# Designing a minibinder against a DUF2190 domain-containing protein

The target is a DUF2190 domain-containing protein from Verrucomicrobiota.

Target sequence (possibly a single domain): MKISNNNTGTHSGHITKLASVNIGQKHLLGVFGKYYTQVEVCKADQAPFGVMTDIASINEPINVAILGNTGTSLKMVAAVAIKAGSMVFTADNGRIQALPTVKGNYYEIGMALTDAEKDDDVEVASCVARKVTI

Starting binder: MEEFLRLLREYFDGNDRVYQRVATRIRAKGGDIYFRDLSEIIQDVASEEPDEERVMLLFEALERYMEELERNQ

Predicted structure:
Amino acid sequence: MKISNNNTGTHSGHITKLASVNIGQKHLLGVFGKYYTQVEVCKADQAPFGVMTDIASINEPINVAILGNTGTSLKMVAAVAIKAGSMVFTADNGRIQALPTVKGNYYEIGMALTDAEKDDDVEVASCVARKVTI
Amino acid sequence: MEEFLRLLREYFDGNDRVYQRVATRIRAKGGDIYFRDLSEIIQDVASEEPDEERVMLLFEALERYMEELERNQ
């Protein structure tokens, strides 16, 4: 069962949340806020539930694509150069990185489908975030 | 978040390792737990669980909880 709002009609793995902070860039990983209605920018050690597909000011509605949902890839922002075929993980500021080398807790997000340079969009075959400890 | 734990009992017996891991983490947080914390606990417990059916049920429980919160507005 997907974590989408099935009670409001047909949704293809996207839901609407209220931005609890300013979202200054498209395709950043999102975490819930204090309330289930809110989304904010994911940190490297947090478990994201989706990707914010738009820019929004605080308290504005924003579309969130759910991780691991649907047969479609999701765009995410690279924090470092990414090679197609590699697994990708949470980085700071809602971005993704290759397998981390600094000790800590991170979340695996899926497999990169494209090569990308730092700060570029990466097409990702996403999965439900899975905790990884380095 | 005792409300979530009551709902979770519809999916797992109180002695089930999934229920216990979730309950332990929720109760260890104490006070007011943000929904972000609940979501993270669920994802962490799911990451530890080798049985895919249990993982599916755990996320189903979370989804149902969000639906209940929405209906109670």
């Amino acid at each position: 069962m997907k974590i989408s709002n099935n009670n409001t009609g047909t949704h293809s793995g996207h839901i609407t949340k209220l931005a609890s902070v300013n979202i200054g860039q498209k395709h950043l990983l999102g975490v819930f806020g204090k309330y289930y209605t809110q989304v904010e920018v994911c940190k490297a050690d947090q478990a994201p539930f989706g990707v914010m597909t738009d820019i929004a000011s605080i308290n504005e509605p924003i579309n969130v694509a759910i991780l691991g949902n649907t047969g479609t890839s999701l765009k995410m922002v690279a924090a470092v150069a990414i090679k197609a075929g590699s697994m990708v993980f949470t980085a700071d500021n809602g971005r993704i990185q290759a397998l981390p080398t600094v000790k800590g807790n991170y979340y695996e997000i899926g497999m990169a489908l494209t090569d990308a340079e730092k700060d570029d969009d990466v097409e990702v075959a996403s999965c439900v975030a899975r905790k990884v400890t380095i | 978040m005792e409300e979530f734990l009551r709902l979770l009992r519809e999916y797992f017996d109180g002695n089930d390792r999934v229920y216990q891991r979730v309950a332990t983490r929720i109760r260890a947080k104490g006070g007011d737990i943000y929904f972000r914390d609940l979501s993270e606990i669920i994802q962490d417990v799911a990451s530890e669980e080798p049985d895919e059916e249990r993982v599916m049920l755990l996320f189903e429980a979370l989804e149902r909880y969000m639906e209940e919160l929405e209906r109670n507005q």

All structures and binding changes described here are computer predictions, with nothing measured in the lab.

## Trial 1: R36Q/E67S

Binder Arg36, in helix 3, lies against target Val31 and Phe32 and forms a salt bridge with target Glu40. Binder Glu67, in helix 4, only grazes target Asn7.

The pair underperforms badly in silico. Gln36 keeps the packing and gains a hydrogen bond to the target's Ala47 backbone, but cannot form the salt bridge. That loss is a plausible cause, though neither substitution is tested alone.

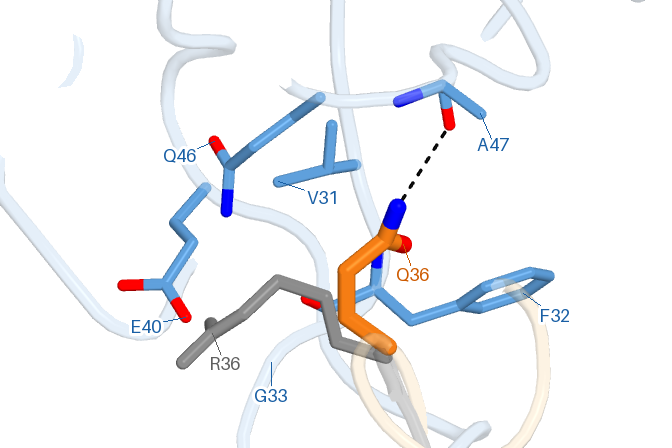
R36Q near target Val31, Phe32 and Glu40, with the old side chain gray, the new one orange and target residues blue. These views use one predicted model apiece and draw its polar contacts as dashes; some don't hold up in repeat predictions, and the text doesn't count them.

## Trial 2: E40A

The binder's own Glu40, in helix 3, rests on target Ala47.

Alanine here is computed to be strongly unfavorable. It scarcely reaches Ala47, suggesting that the position needs a longer side chain.

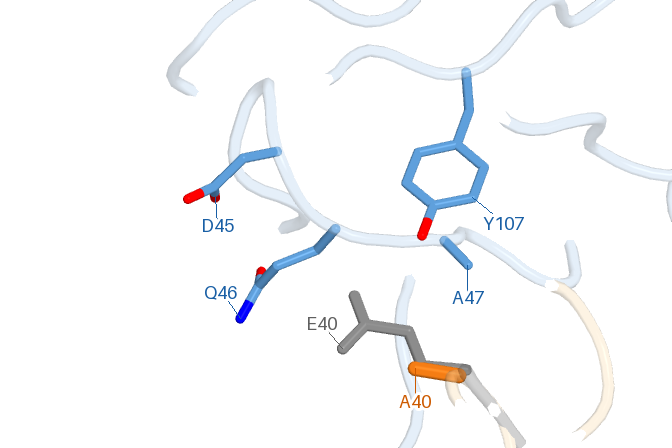
E40A with target Gln46, Ala47 and Tyr107.

## Trial 3: Y34E

Binder Tyr34 sits in the loop before helix 3, against target Lys34.

The variant is expected to be a weaker binder. Glu34 still touches the lysine, without forming a salt bridge. Binder Arg36 moves toward target Gly33, giving up Val31 and its hydrogen bond to the Phe32 backbone, perhaps with too little gained in return.

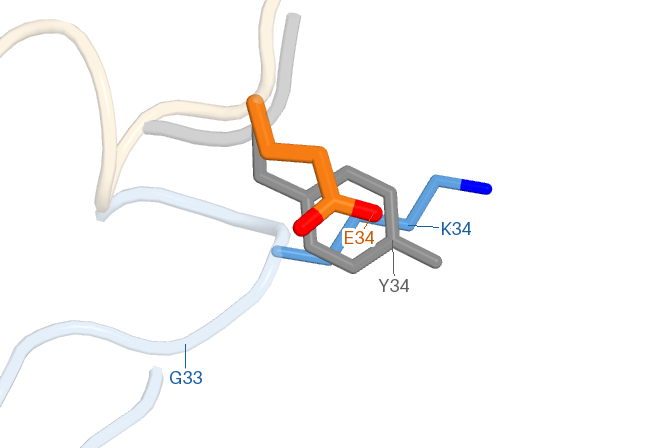
Y34E beside target Gly33 and Lys34.

## Trial 4: S47A

Binder Ser47, late in helix 3, hydrogen-bonds to the backbone of target Lys131.

The substitution underperforms by a wide margin in silico, and the complex can no longer be placed reliably. The serine hydroxyl may secure this end of the helix.

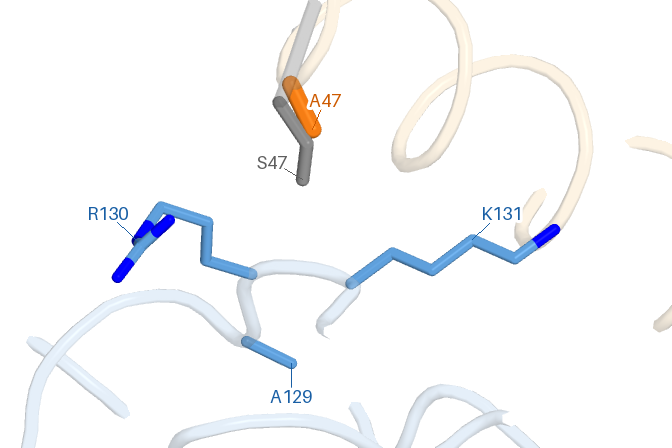
S47A with target Ala129, Arg130 and Lys131.

## Trial 5: E40Q

Binder Glu40, which contacts target Ala47, becomes an amide of similar size.

This variant outperforms the starting binder in silico and becomes the working design. Gln40 lies against target Gln46 and hydrogen-bonds to Tyr107 and the Ala47 backbone. Unlike a carboxylate, an amide can donate a hydrogen bond to a backbone carbonyl, which probably explains the gain.

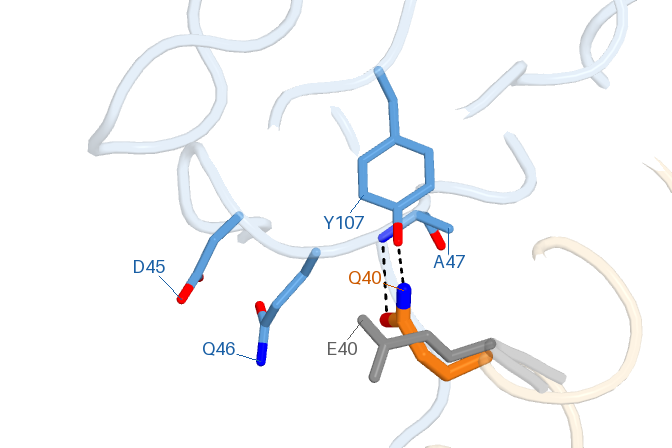
E40Q among target Gln46, Ala47 and Tyr107.

## Trial 6: S47A

With Gln40 in place, binder Ser47 both touches target Lys131 and hydrogen-bonds to its backbone.

A much weaker binder is expected. Ala47 only brushes Lys131, again suggesting that this pose relies on the hydroxyl.

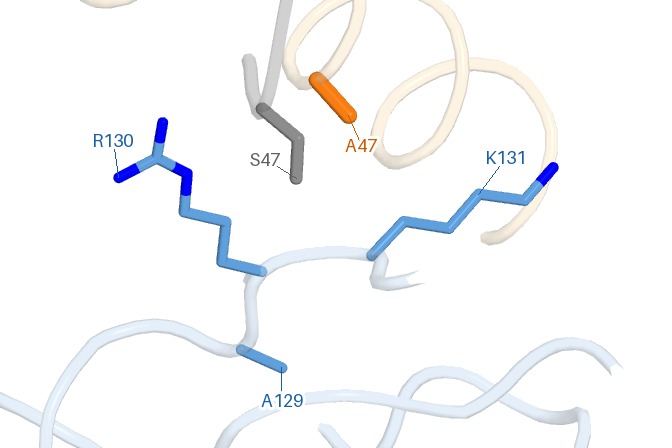
S47A near target Arg130 and Lys131.

## Trial 7: Q43M/F59L

Binder Gln43, in helix 3, contacts target Ala47, while binder Phe59, in helix 4, leans on target Val128.

Together the substitutions are computed to be favorable, and both join the working design. Met43 keeps the Ala47 contact, whereas Leu59 hardly reaches Val128. Methionine may suit the nonpolar surface better than an amide, but the contacts show no clear gain and the credit cannot be divided.

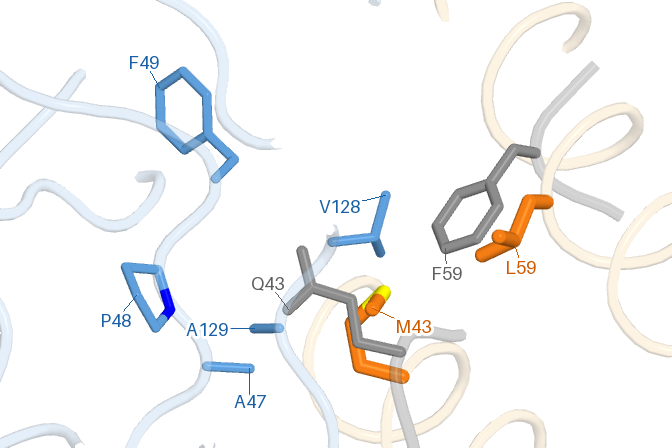
Q43M/F59L with target Ala47, Phe49 and Val128.

## Trial 8: Y34E

Binder Tyr34 still lies against target Lys34, now in a design carrying Gln40, Met43 and Leu59.

This time glutamate outperforms tyrosine in silico, and it is carried forward. Glu34 keeps the lysine contact as the pose shifts. Binder Arg36 trades target Val31 and Phe32 for Gly33 and Lys34, and binder Met43 reaches target Phe49.

That new hydrophobic contact, absent in trial 3, may be what makes the rearrangement worthwhile. A substitution's effect depends on the residues around it.

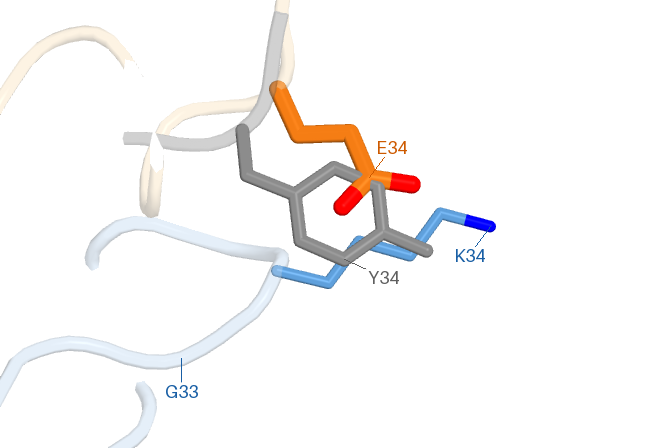
Y34E next to target Gly33 and Lys34.

## Trial 9: L59K

In the shifted pose, binder Leu59 sits against target Val128.

Lysine is computed to be highly unfavorable. It turns to target Met1, while binder Ser47 loses its packing on target Tyr107 and Arg130. A charged side chain probably fits poorly beside the valine.

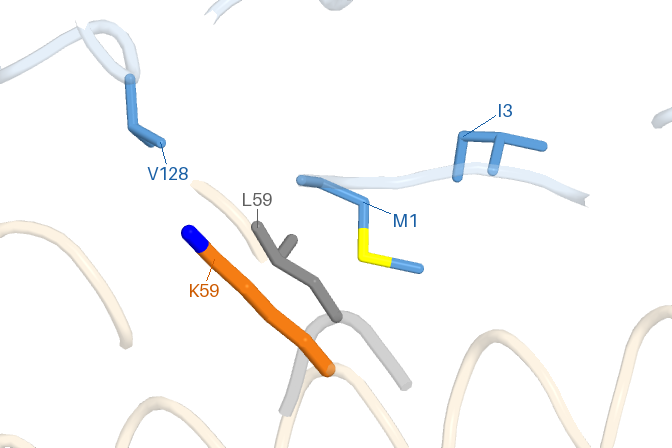
L59K with target Met1, Ile3 and Val128.

## Trial 10: Q40Y

Binder Gln40 contacts target Gln46 and hydrogen-bonds to the Ala47 backbone.

Tyrosine underperforms in silico. It only skims target Asp45, Gln46 and Tyr107, and binder Phe35 and Arg36 lose their backbone hydrogen bonds to the target. Given the alanine and glutamate results, the site seems to need both reach and a well-placed donor.

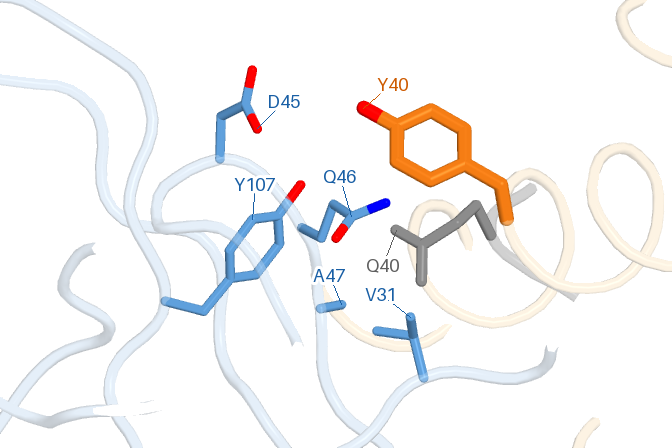
Q40Y near target Asp45, Gln46, Ala47 and Tyr107.

## Trial 11: L59F/E63Y

Binder Leu59 touches target Val128. Binder Glu63, a turn further along helix 4, contacts target Lys2 and Ile3 and hydrogen-bonds to the Ile3 backbone.

The result is expected to be a weaker binder. Phe59 reaches Met1 and Val128, but Tyr63 finds no lasting partner, and a shift in pose takes binder Met43 off target Phe49. Either substitution could be responsible.

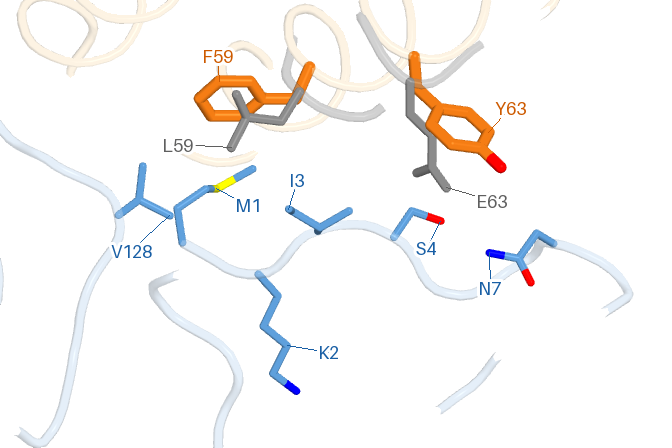
L59F/E63Y with target Met1, Lys2, Ile3 and Val128.

## Trial 12: S47D/L69H

Binder Ser47 nestles against target Tyr107, Arg130 and Lys131, with a backbone-to-backbone hydrogen bond to Lys131. Binder Leu69, in helix 4, rests on target Tyr36.

In silico, the pair underperforms severely. The binder docks differently: Asp47 forms a salt bridge with target Lys34 and a hydrogen bond with Tyr35, while His69 has no stable contact. One or both substitutions may disrupt the earlier fit, and the new salt bridge apparently does not compensate.

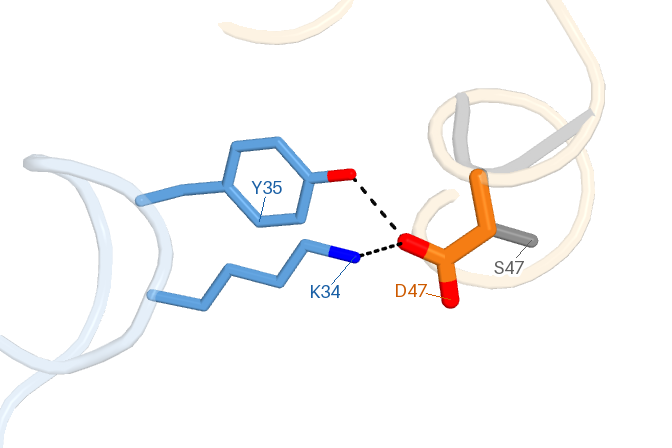
S47D with target Lys34 and Tyr35, the old binder laid onto the new pose.

## Trial 13: F35L/R36L

Binder Phe35, in helix 3, packs against target Phe32, Tyr35 and Tyr36, and its backbone hydrogen-bonds to that of Lys34. Binder Arg36 maintains the salt bridge to target Glu40.

The double substitution is computed to be very unfavorable, and no dependable pose emerges. An aromatic ring and a charge are removed together, so their contributions cannot be separated.

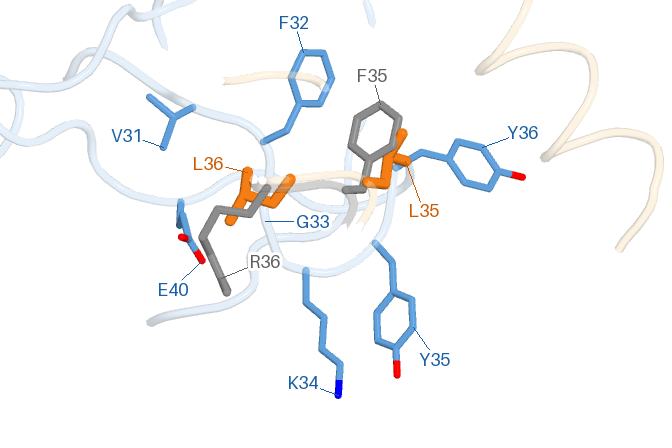
F35L/R36L laid onto the earlier design's pose, with target Phe32, Tyr35, Tyr36 and Glu40.

## Trial 14: F35I

Here only binder Phe35 changes, replacing the ring that meets target Phe32, Tyr35 and Tyr36.

Isoleucine is expected to give a far weaker binder, and its placement on the target is uncertain. Hydrophobicity alone seems insufficient, as a short, branched side chain cannot present a ring's flat face.

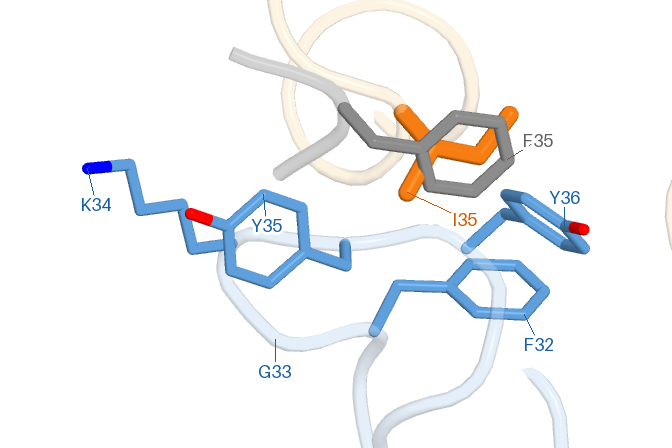
F35I with target Phe32, Tyr35 and Tyr36.

## Trial 15: S47A/L62F

Binder Ser47 contacts target Tyr107, Arg130 and Lys131. Binder Leu62, in helix 4, lies just within reach of target Ile3 and Phe32.

The variant performs about as well as the working design in silico and is not kept. Ala47 preserves the serine's contacts and adds a backbone hydrogen bond to Arg130, while Phe62 packs against Phe32.

Position 47 now bonds through its backbone, so the hydroxyl may matter less than in trials 4 and 6. Alternatively, Phe62 may offset a loss.

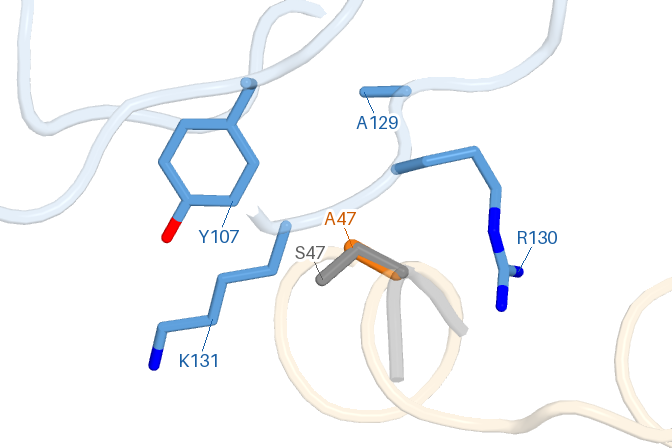
S47A among target Tyr107, Arg130 and Lys131.

## Trial 16: F35E

Binder Phe35, set against the target's aromatic cluster, becomes a carboxylate.

The computed effect is strongly unfavorable, leaving the binding mode unresolved. Glutamate probably loses the ring packing and is also costly to shield from water.

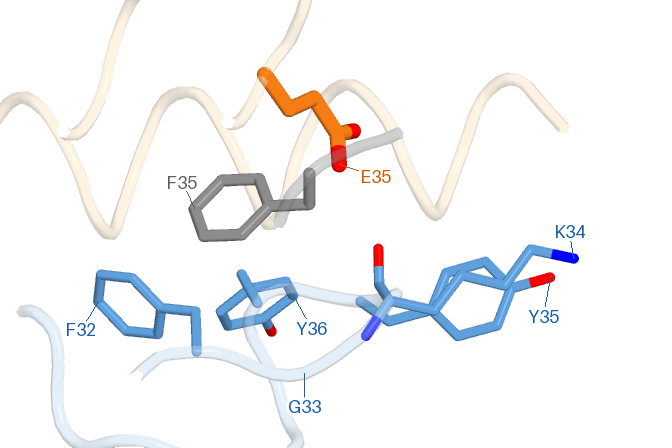
F35E near target Phe32, Tyr35 and Tyr36.

## Trial 17: F35M

A flexible, nonpolar side chain replaces binder Phe35 against target Phe32, Tyr35 and Tyr36.

Methionine greatly underperforms in silico. It retains those partners and the backbone bond to Lys34, yet the pose shifts and binder Met43 leaves target Phe49. The rigid ring may help orient the whole helix.

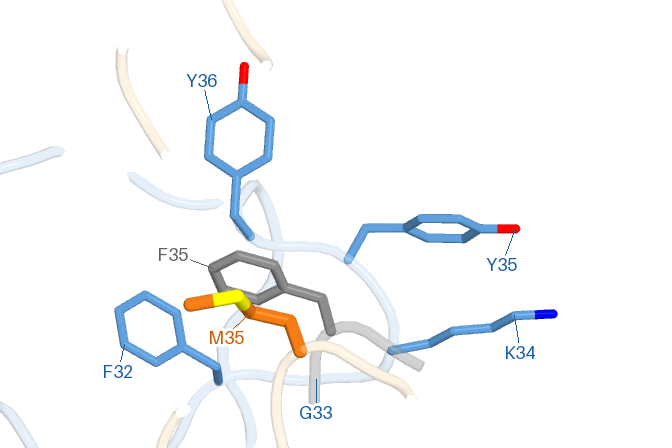
F35M against target Phe32, Tyr35 and Tyr36.

## The overall best design

The best design carries Y34E/E40Q/Q43M/F59L. It is expected to be a much stronger binder than the starting sequence, and its interface is predicted with confidence.

Final binder: MEEFLRLLREYFDGNDRVYQRVATRIRAKGGDIEFRDLSQIIMDVASEEPDEERVMLLLEALERYMEELERNQ

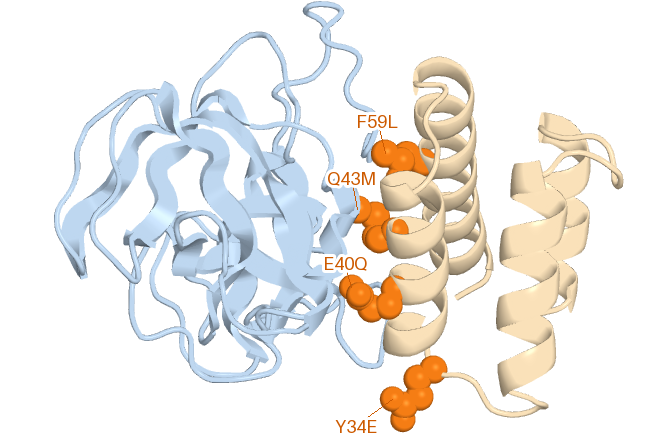
The whole final complex, with the target pale blue, the binder pale orange and side chains that differ from the start as orange spheres.

## What this target wants from a binder

The predictions favor an interface built on helix 3, with phenylalanine at binder position 35 against target Phe32, Tyr35 and Tyr36. Arg36 supplies a salt bridge to target Glu40, although it is never changed alone. Position 40 favors glutamine, which bonds to the target's Ala47 backbone. Glu34 helps only in the later background, where Met43 reaches target Phe49. Serine is the safest choice at 47, beside target Tyr107, Arg130 and Lys131.

On helix 4, the favored design has nonpolar Leu59 at target Val128, Glu63 bonding to the target's Ile3 backbone, and Met66 and Leu69 on the aromatic cluster.

The predictions argue against isoleucine, methionine or glutamate at 35, alanine or tyrosine at 40, and lysine at 59. They also discourage S47A on its own in the earlier pose.